The surface this antibody Fv covered lay mostly on helices of a bAvd-like domain-containing protein from Pseudomonadota, and took in a short adjoining loop. Every effect on binding described here was a computational prediction, as was every structure, and none was measured.

Target sequence: MAITSELPIYKVAYDLLDAITDLARNMPRDFKQSIGGKLRDECVEIVTLIFRANCAREKTPHLDALIERLQVAELLLRLSRDKVLISTGQYAKAIALTDKVGKQAGGWRKYAMSPASSGSRP

Starting Fv: VH: EVQLVESGGGLVQPGGSLRLSCAASGFTISSSWMHWVRQAPGKGLEWVASIILDVDYLSYADSVKGRFTISADTSKNTAYLQMNSLRAEDTAVYYCARSHQSDDISDDRDHFDYWGQGTLVTVSS VL: DIQMTQSPSSLSASVGDRVTITCRASQSVSSYLAWYQQKPGKAPKLLIYSASSLQSGVPSRFSGSRSGTDFTLTISSLQPEDFATYYCQQSFAVPFTFGQGTKVEIK

Here is the predicted structure of the unmutated complex.
């Protein structure tokens, strides 16, 4: 079992959380606690699910939950852009990070479902 | 050196179509935002469309939605603007411009730092 | 859409004058505001980005400032090459709207 903080997907997910924290801090006051807070909570949960998947024998349930949380984060990012709460640049950077996490989570899920698989994260 | 060269402008009748090209050199368009901005004769600047290749994000001014399509070919380092159902009010000089996309969330990358010299599109009967 | 209201629409000035051009956003654009200079028959040229940051190669007589949704371009001592049209642009959200322009002419 690899140390979670050394996993490539963990590093990208941490960068996402860092980016979300910055963009939420710059939201108008009325939205920091609502949309901003929810975005942050979703990204913290994404990091948590990476840890759970790394530690669990059955990884697929945690990776499925992680992928779902990414979709919610992407929805909240689109809503934030549509309501002009974040800049288009902030939106684009955050979406690129969610895409990276999603691709790595999908690859990990595929690997974990493989009959030849019994190992650590790739 | 960064260069942007537009081509494909010309005279077209209302309802016609044109495709504009923006050939880029000195940078890779896949790492940048690419934009089209137009200027009608004697008028100001109007943003038309943007493409962010990294995340497949496209955006259009309301005045051109459904008629214009922005695209890019990374193998040719070229952005395009397909203009359909052209109207007299689309008559303008069309500029392409870039803004550089950075991985640093704190980096301001929305300003248009390089522009082409423009290509004239005239829509008249 | 975020409207950018630029004033004045034109002004006449002499070499050496201090020139001030203002731009107001209809809602907050943070500091995502750029200023461009355009001479007849030429493409726009970036002067100021992020409301107050001077683009490389632009003379220090150009400066930008922000107060809330009000933005100002200042030319401290107008030079012959500064007679042009100036545009502000917000880059916070699509559509990336421009002000209507300010023509600076020789008095």
């Amino acid at each position: 079992m690899a140390i979670t903080s050394e996993l490539p997907i963990y590093k990208v997910a941490y960068d996402l959380l860092d980016a979300i924290t910055d963009l939420a801090r710059n939201m108008p006051r009325d939205f920091k606690q609502s949309i901003g807070g929810k975005l942050r909570d979703e990204c913290v949960e994404i990091v948590t699910l990476i840890f759970r998947a790394n530690c669990a024998r059955e990884k697929t349930p945690h990776l499925d939950a992680l992928i779902e949380r990414l979709q919610v984060a992407e929805l909240l990012l689109r809503l934030s852009r549509d309501k002009v709460l974040i800049s288009t640049g902030q939106y684009a950077k955050a979406i690129a990070l969610t895409d990276k996490v999603g691709k790595q989570a999908g690859g990990w899920r595929k690997y974990a479902m493989s009959p030849a698989s019994s190992g650590s994260r790739p | 050196e960064v260069q942007l060269v537009e081509s494909g402008g010309g005279l077209v009748q209302p309802g016609g179509s044109l495709r504009l090209s923006c050939a880029a050199s000195g940078f890779t368009i896949s790492s940048s935002w690419m934009h089209w901005v137009r200027q009608a004769p004697g008028k100001g600047l109007e943003w038309v469309a943007s493409i962010i290749l990294d995340v497949d994000y496209l955006s259009y001014a309301d005045s051109v939605k459904g008629r214009f399509t922005i695209s890019a070919d990374t193998s040719k380092n070229t952005a395009y603007l397909q203009m359909n159902s052209l109207r007299a009010e689309d008559t303008a000089v069309y500029y392409c411009a870039r803004s550089h996309q950075s991985d640093d969330i704190s980096d301001d990358r929305d300003h248009f730092d390089y522009w082409g010299q423009g290509t004239l599109v005239t829509v008249s009967s | 859409d975020i409207q950018m209201t630029q004033s004045p629409s034109s002004l006449s000035a002499s070499v050496g004058d201090r020139v001030t051009i203002t731009c107001r956003a209809s809602q907050s654009v943070s500091s995502y505001l750029a200023w461009y200079q355009q001479k007849p028959g030429k493409a726009p040229k970036l002067l100021i980005y992020s409301a107050s940051s001077l683009q490389s190669g632009v003379p220090s007589r150009f400066s930008g400032s922000r107060s809330g949704t009000d933005f100002t371009l200042t030319i401290s001592s107008l030079q012959p090459e500064d007679f042009a049209t100036y545009y502000c642009q917000q880059s916070f959200a699509v559509p990336f709207t421009f002000g209507q322009g300010t023509k600076v002419e020789i008095k």

Numbering ran sequentially along each chain. Initially, heavy-chain Trp33, Ile52, Val55 and Tyr57 lay against the target's helical face between Arg81 and Ala96, while CDR-H3 reached target Ala19 and Lys93. Light-chain Tyr32, Phe92 and Phe96 covered the target from Val84 to Thr88. This design was the current lead at the outset.

Heavy-chain Y57I with light-chain F92R and A93T underperformed by a wide margin in silico. Heavy-chain Tyr57 had rested on target Arg81 and Tyr91. Light-chain Phe92 had covered target Val84, Ile86 and Ser87, while its neighbour Ala93 only grazed the target. The variant could not be placed reliably. Removing both aromatic rings was a plausible cause, but no single mutation could be blamed.

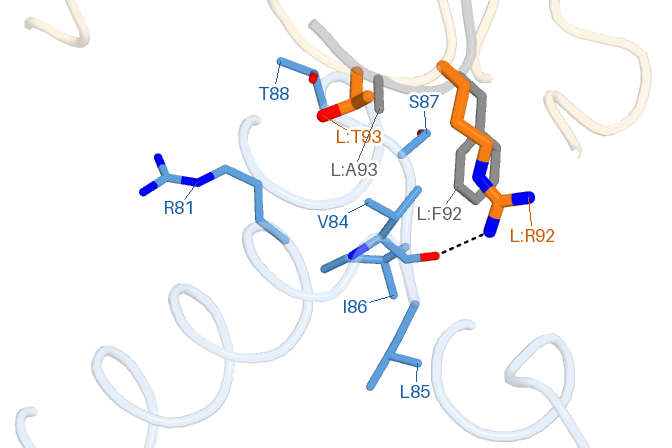
Light-chain F92R and A93T are shown near target Arg81 and Val84 to Thr88, with old side chains gray, new ones orange and target residues blue. Each close-up shows one of several predicted models, with close polar atoms joined by dashes; the discussion ignores those that don't recur across predictions.

Light-chain F92L alone left predicted binding about the same. Leucine in this CDR-L3 position kept the packing on target Val84 and Ser87 and the backbone-to-backbone hydrogen bond with Thr88, but lost Ile86 and a further bond to Thr88. Heavy-chain gains, including a hydrogen bond from the Ser102 backbone to target Lys93, may have compensated, although heavy-chain Asp104 came near the like-charged target Asp22. Phenylalanine stayed.

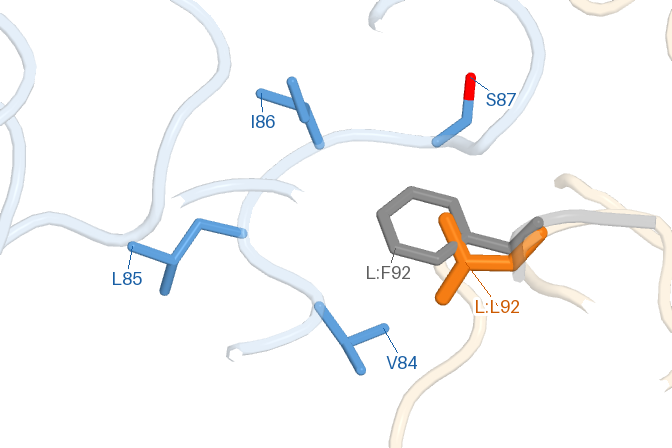
Light-chain F92L is shown beside target Val84, Leu85, Ile86 and Ser87.

For heavy-chain D107T, the predicted effect was neutral. The backbone of Asp107, in CDR-H3, had hydrogen-bonded to target Lys93, whereas threonine made no lasting contact. Heavy-chain Val55 and Tyr57 picked up packing on target Ala92 and Thr88 respectively, and light-chain Phe92 lost a bond to Thr88. The changes apparently balanced, and the current lead was kept.

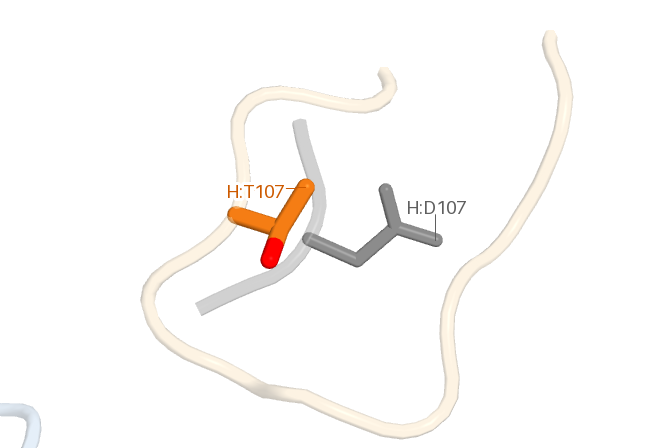
Heavy-chain D107T is shown with the old binder laid onto the new pose and no target residue near enough to draw.

Light-chain V94W was predicted to diminish binding sharply. Valine at this CDR-L3 position had only brushed target Thr88, and with tryptophan no dependable pose emerged. The large indole ring may not have fitted there, which suggested that a light contact need not mean spare room.

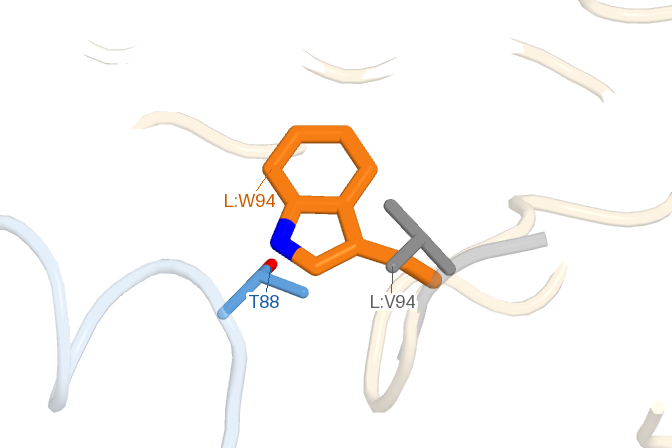
Light-chain V94W is shown next to target Thr88.

The heavy-chain D110E variant outperformed the current lead in silico and replaced it. Asp110, in CDR-H3, had scarcely reached target Gly89. Glutamate packed against that glycine and formed a salt bridge with target Lys93. The extra methylene probably brought the same negative charge within reach of the lysine, outweighing the loss of a hydrogen bond from light-chain Phe92 to target Thr88.

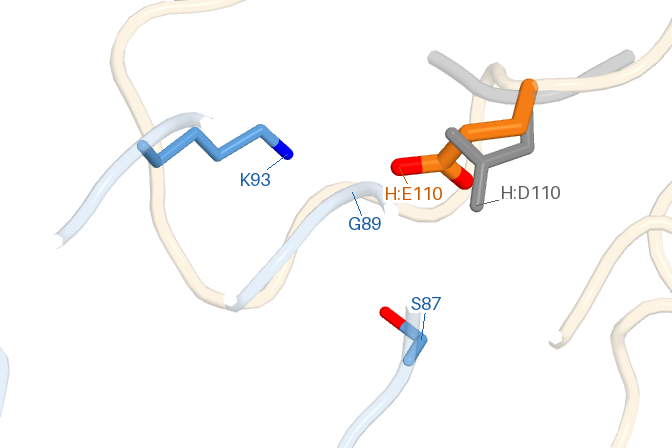
Heavy-chain D110E is shown with target Ser87, Gly89 and Lys93.

Combining heavy-chain W33L and D104Y with light-chain V94K made the Fv far less likely to bind, by the model. In the current lead, heavy-chain Trp33 lay over target Gly89 and Ala92, small residues that let a flat ring approach the helix closely. The backbones of heavy-chain Asp104 and light-chain Val94 bonded to target Lys93 and Thr88 respectively. The variant had no trustworthy pose, so the damage could not be apportioned.

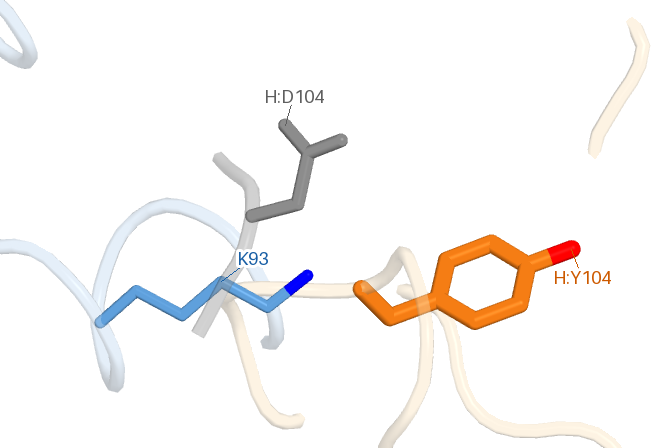
Heavy-chain D104Y is shown near target Lys93, with the variant laid onto the earlier design's pose.

Light-chain F92L, now on the background carrying heavy-chain Glu110, was inferior by the score. Leucine again held target Val84, Ser87 and the backbone bond with Thr88 while giving up Ile86. Heavy-chain Glu110 added contacts with target Thr88 and the Gly89 backbone, but heavy-chain Ile52 left target Ala92. The contacts did not clearly explain why a previously neutral mutation now carried a cost.

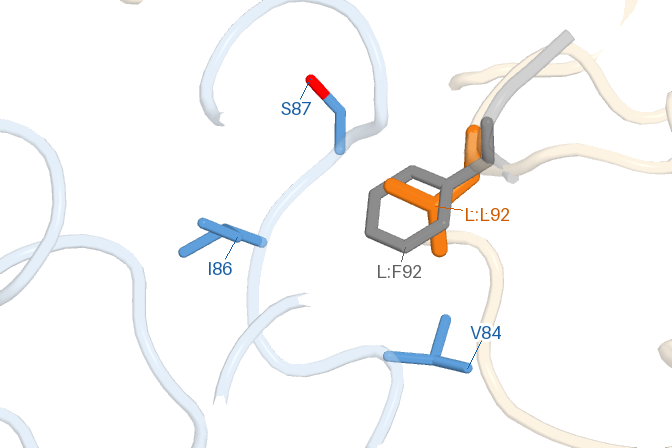
Light-chain F92L is shown against target Val84, Ile86 and Ser87.

The predicted effect of light-chain F92H was negative. Histidine preserved the packing on target Ser87 and the backbone bond with Thr88, but lost both Val84 and Ile86. Its smaller, more polar ring was presumably a poorer partner than phenylalanine for those hydrophobic side chains.

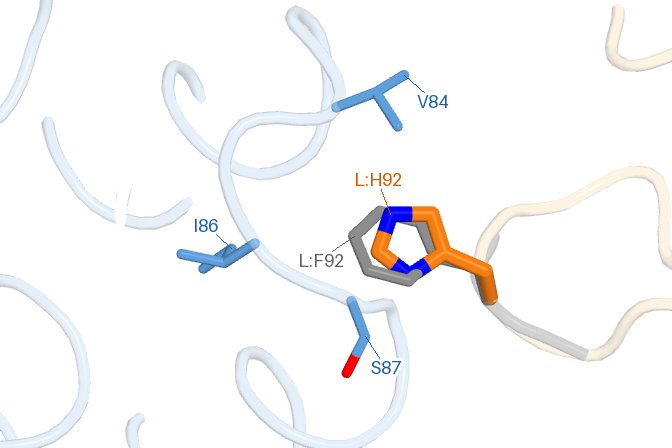
Light-chain F92H is shown with target Val84, Ile86 and Ser87.

A variant with light-chain Y32E, S91W and V94P underperformed in silico. Glutamate at position 32 still packed on target Ser87, and tryptophan at 91, like the serine before it, found no stable contact. Proline, which has no backbone NH, only skimmed target Thr88 where valine had made a backbone hydrogen bond. Light-chain Phe92 regained a bond to that threonine, but heavy-chain Ile105 lost target Gln90. Either loss could have contributed, and no mutation was isolated.

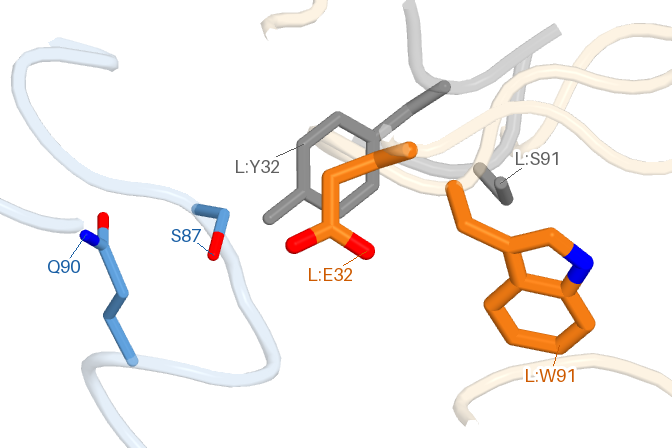
Light-chain Y32E and S91W are shown near target Ser87 and Gln90.

Heavy-chain D104E together with light-chain F92Y and F96R was far inferior by the score. Heavy-chain Asp104 had bonded through its backbone to target Lys93, light-chain Phe92 had covered the target loop, and light-chain Phe96 had pressed on target Thr88. No convincing complex was obtained. Burying an arginine in place of Phe96 could have been costly, but the other mutations remained suspects too.

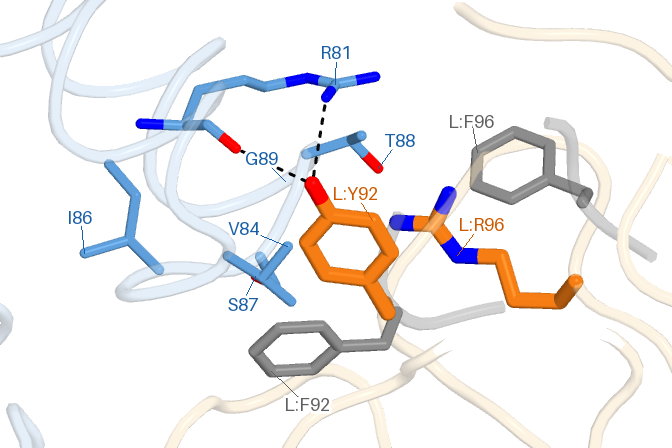
Light-chain F92Y and F96R are shown with target Arg81, Val84 and Ile86 to Gly89.

Heavy-chain Y57P, I105V and E110R were together predicted to diminish binding greatly. In the current lead, heavy-chain Tyr57 touched target Thr88 and Tyr91, and heavy-chain Ile105 nestled among target Ala19, Asp22, Leu23, Gln90 and Lys93. The variant's placement was too uncertain to read. It removed a ring, shortened a well-packed side chain and reversed the charge paired with target Lys93, any of which might have hurt.

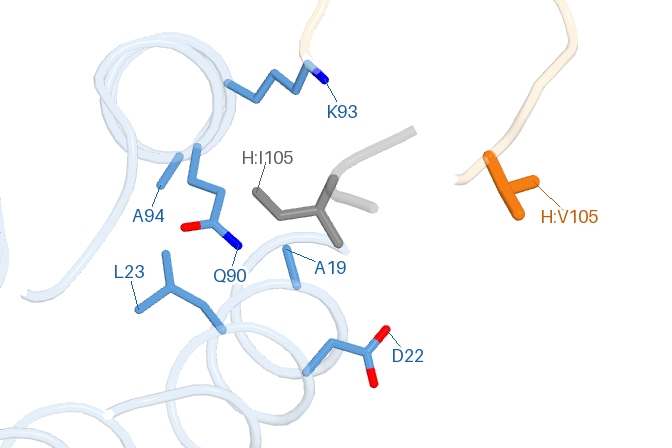
Heavy-chain I105V is shown among target Ala19, Asp22, Leu23, Gln90, Lys93 and Ala94, with the variant laid onto the earlier design's pose.

With light-chain Y32V, the Fv was about as likely to bind as the current lead, by the model. Tyrosine in CDR-L1 had packed on target Ser87, which valine hardly reached. Light-chain Ala93 gained target Val84, and a backbone bond to target Thr88 appeared at light-chain Phe92 as one vanished at Val94. The tyrosine seemed dispensable, but its replacement offered no gain and was not adopted.

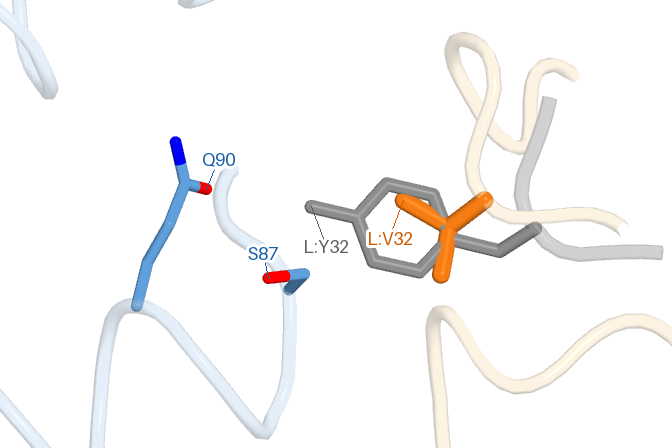
Light-chain Y32V is shown beside target Ser87 and Gln90.

Light-chain V94D was predicted to boost binding, and this variant became the current lead. Aspartate kept valine's backbone hydrogen bond to target Thr88 and added one from its side chain. A compact carboxylate is a good acceptor for a threonine hydroxyl, so the position appeared to reward a short polar group where the bulk of tryptophan had been penalized.

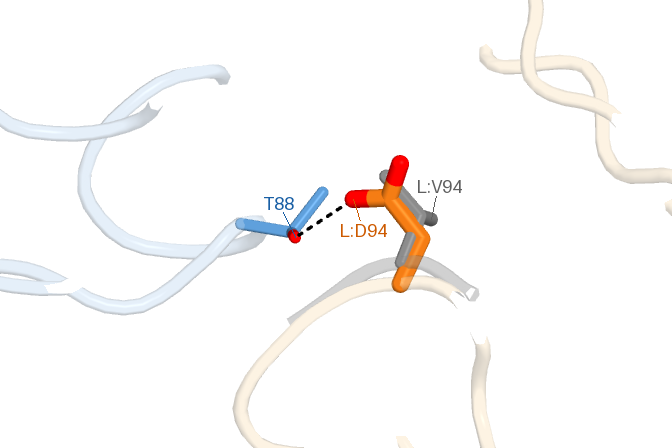
Light-chain V94D is shown with target Thr88.

For heavy-chain Y57Q, the predicted effect was strongly negative. Tyrosine in CDR-H2 had spanned target Arg81, Thr88 and Tyr91, while glutamine retained only Tyr91. A narrow, flexible side chain probably could not replace a broad ring suited to lying against both an arginine and another aromatic.

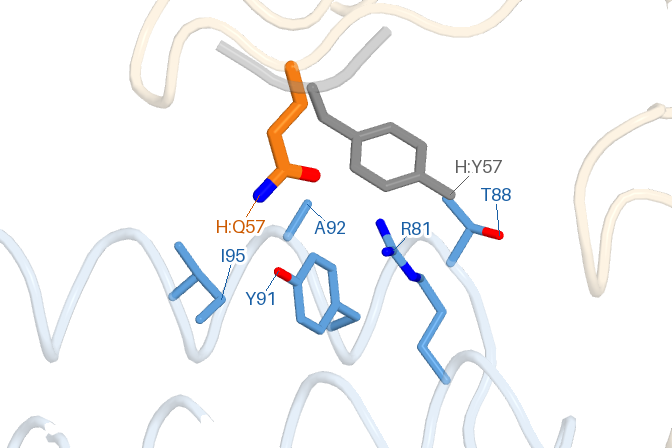
Heavy-chain Y57Q is shown among target Arg81, Thr88, Tyr91, Ala92 and Ile95.

The variant carrying heavy-chain V55I, Q101L and S106R was superior by the score and took over as the current lead. Isoleucine covered the same target residues as valine, namely Ala92, Ile95 and Ala96. Neither Gln101 nor Ser106 in CDR-H3 had engaged the target consistently, but leucine now packed on target Ala92 and Lys93, and arginine formed a salt bridge with target Asp22. Heavy-chain Ile52 lost its contact with Ala92. Added hydrophobic cover and charge pairing were both plausible causes, though the credit could not be divided.

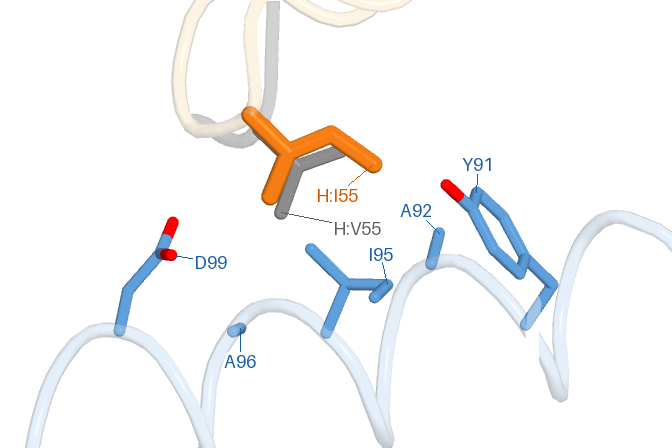
Heavy-chain V55I is shown with target Tyr91, Ala92, Ile95, Ala96 and Asp99.

Heavy-chain Y57K underperformed severely in silico. Lysine lost the tyrosine's packing on target Arg81, Thr88 and Tyr91 and put a positive charge near Arg81. Heavy-chain Ile55 shifted from target Ile95 and Ala96 to Tyr91, and heavy-chain Leu101 lost target Lys93, while new CDR-H3 contacts with target Asp22 and Lys93 did not make up the difference. Since uncharged glutamine had also fared badly, the missing ring was the likely common cause, with repulsion a possible added cost.

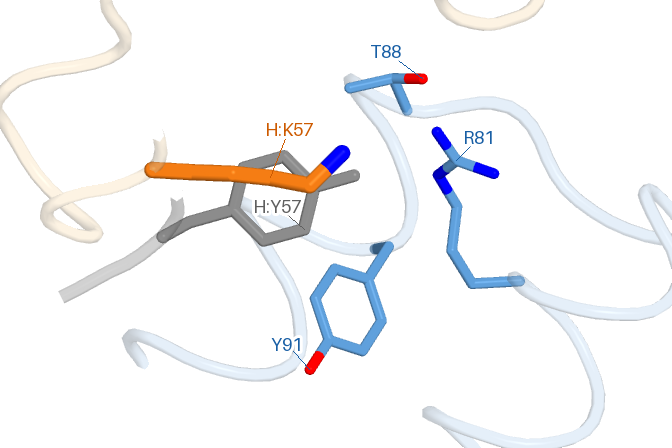
Heavy-chain Y57K is shown near target Arg81, Thr88 and Tyr91.

The best design overall carried heavy-chain V55I, Q101L, S106R and D110E with light-chain V94D. It far outperformed the starting Fv in silico, and its interface was predicted with confidence.

Final Fv: VH: EVQLVESGGGLVQPGGSLRLSCAASGFTISSSWMHWVRQAPGKGLEWVASIILDIDYLSYADSVKGRFTISADTSKNTAYLQMNSLRAEDTAVYYCARSHLSDDIRDDREHFDYWGQGTLVTVSS VL: DIQMTQSPSSLSASVGDRVTITCRASQSVSSYLAWYQQKPGKAPKLLIYSASSLQSGVPSRFSGSRSGTDFTLTISSLQPEDFATYYCQQSFADPFTFGQGTKVEIK

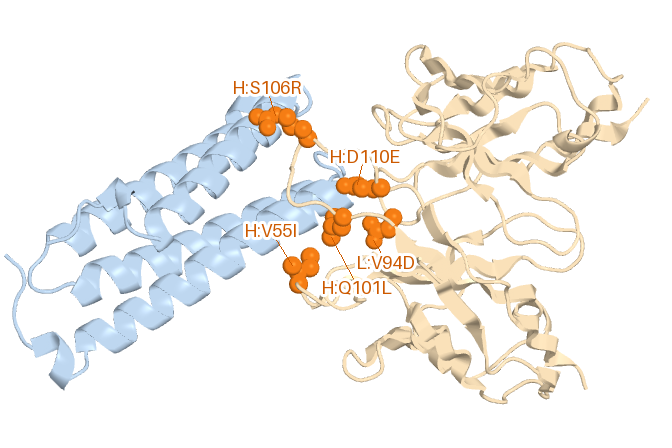
The whole final complex is shown with the target pale blue, the binder pale orange and the side chains that differ from the start as orange spheres.

The predictions favored aromatic cover at heavy-chain 57, where tyrosine lay across target Arg81, Thr88 and Tyr91, and at light-chain 92, where phenylalanine reached target Val84 and Ile86. They also favored acids of suitable length: glutamate at heavy-chain 110 for target Lys93, and aspartate at light-chain 94 for target Thr88. Heavy-chain Ile55 and Leu101 on the helix around target Ala92, with heavy-chain Arg106 opposite target Asp22, were favored as a set. Heavy-chain Trp33 and Ile105 and light-chain Phe96 supplied further packing and seemed worth keeping, though none was changed alone. Heavy-chain 107 and light-chain 32 each tolerated a substitution. The changes to avoid, by these predictions, were a flexible polar or positive side chain at heavy-chain 57, a smaller one at light-chain 92, and a bulky ring at light-chain 94.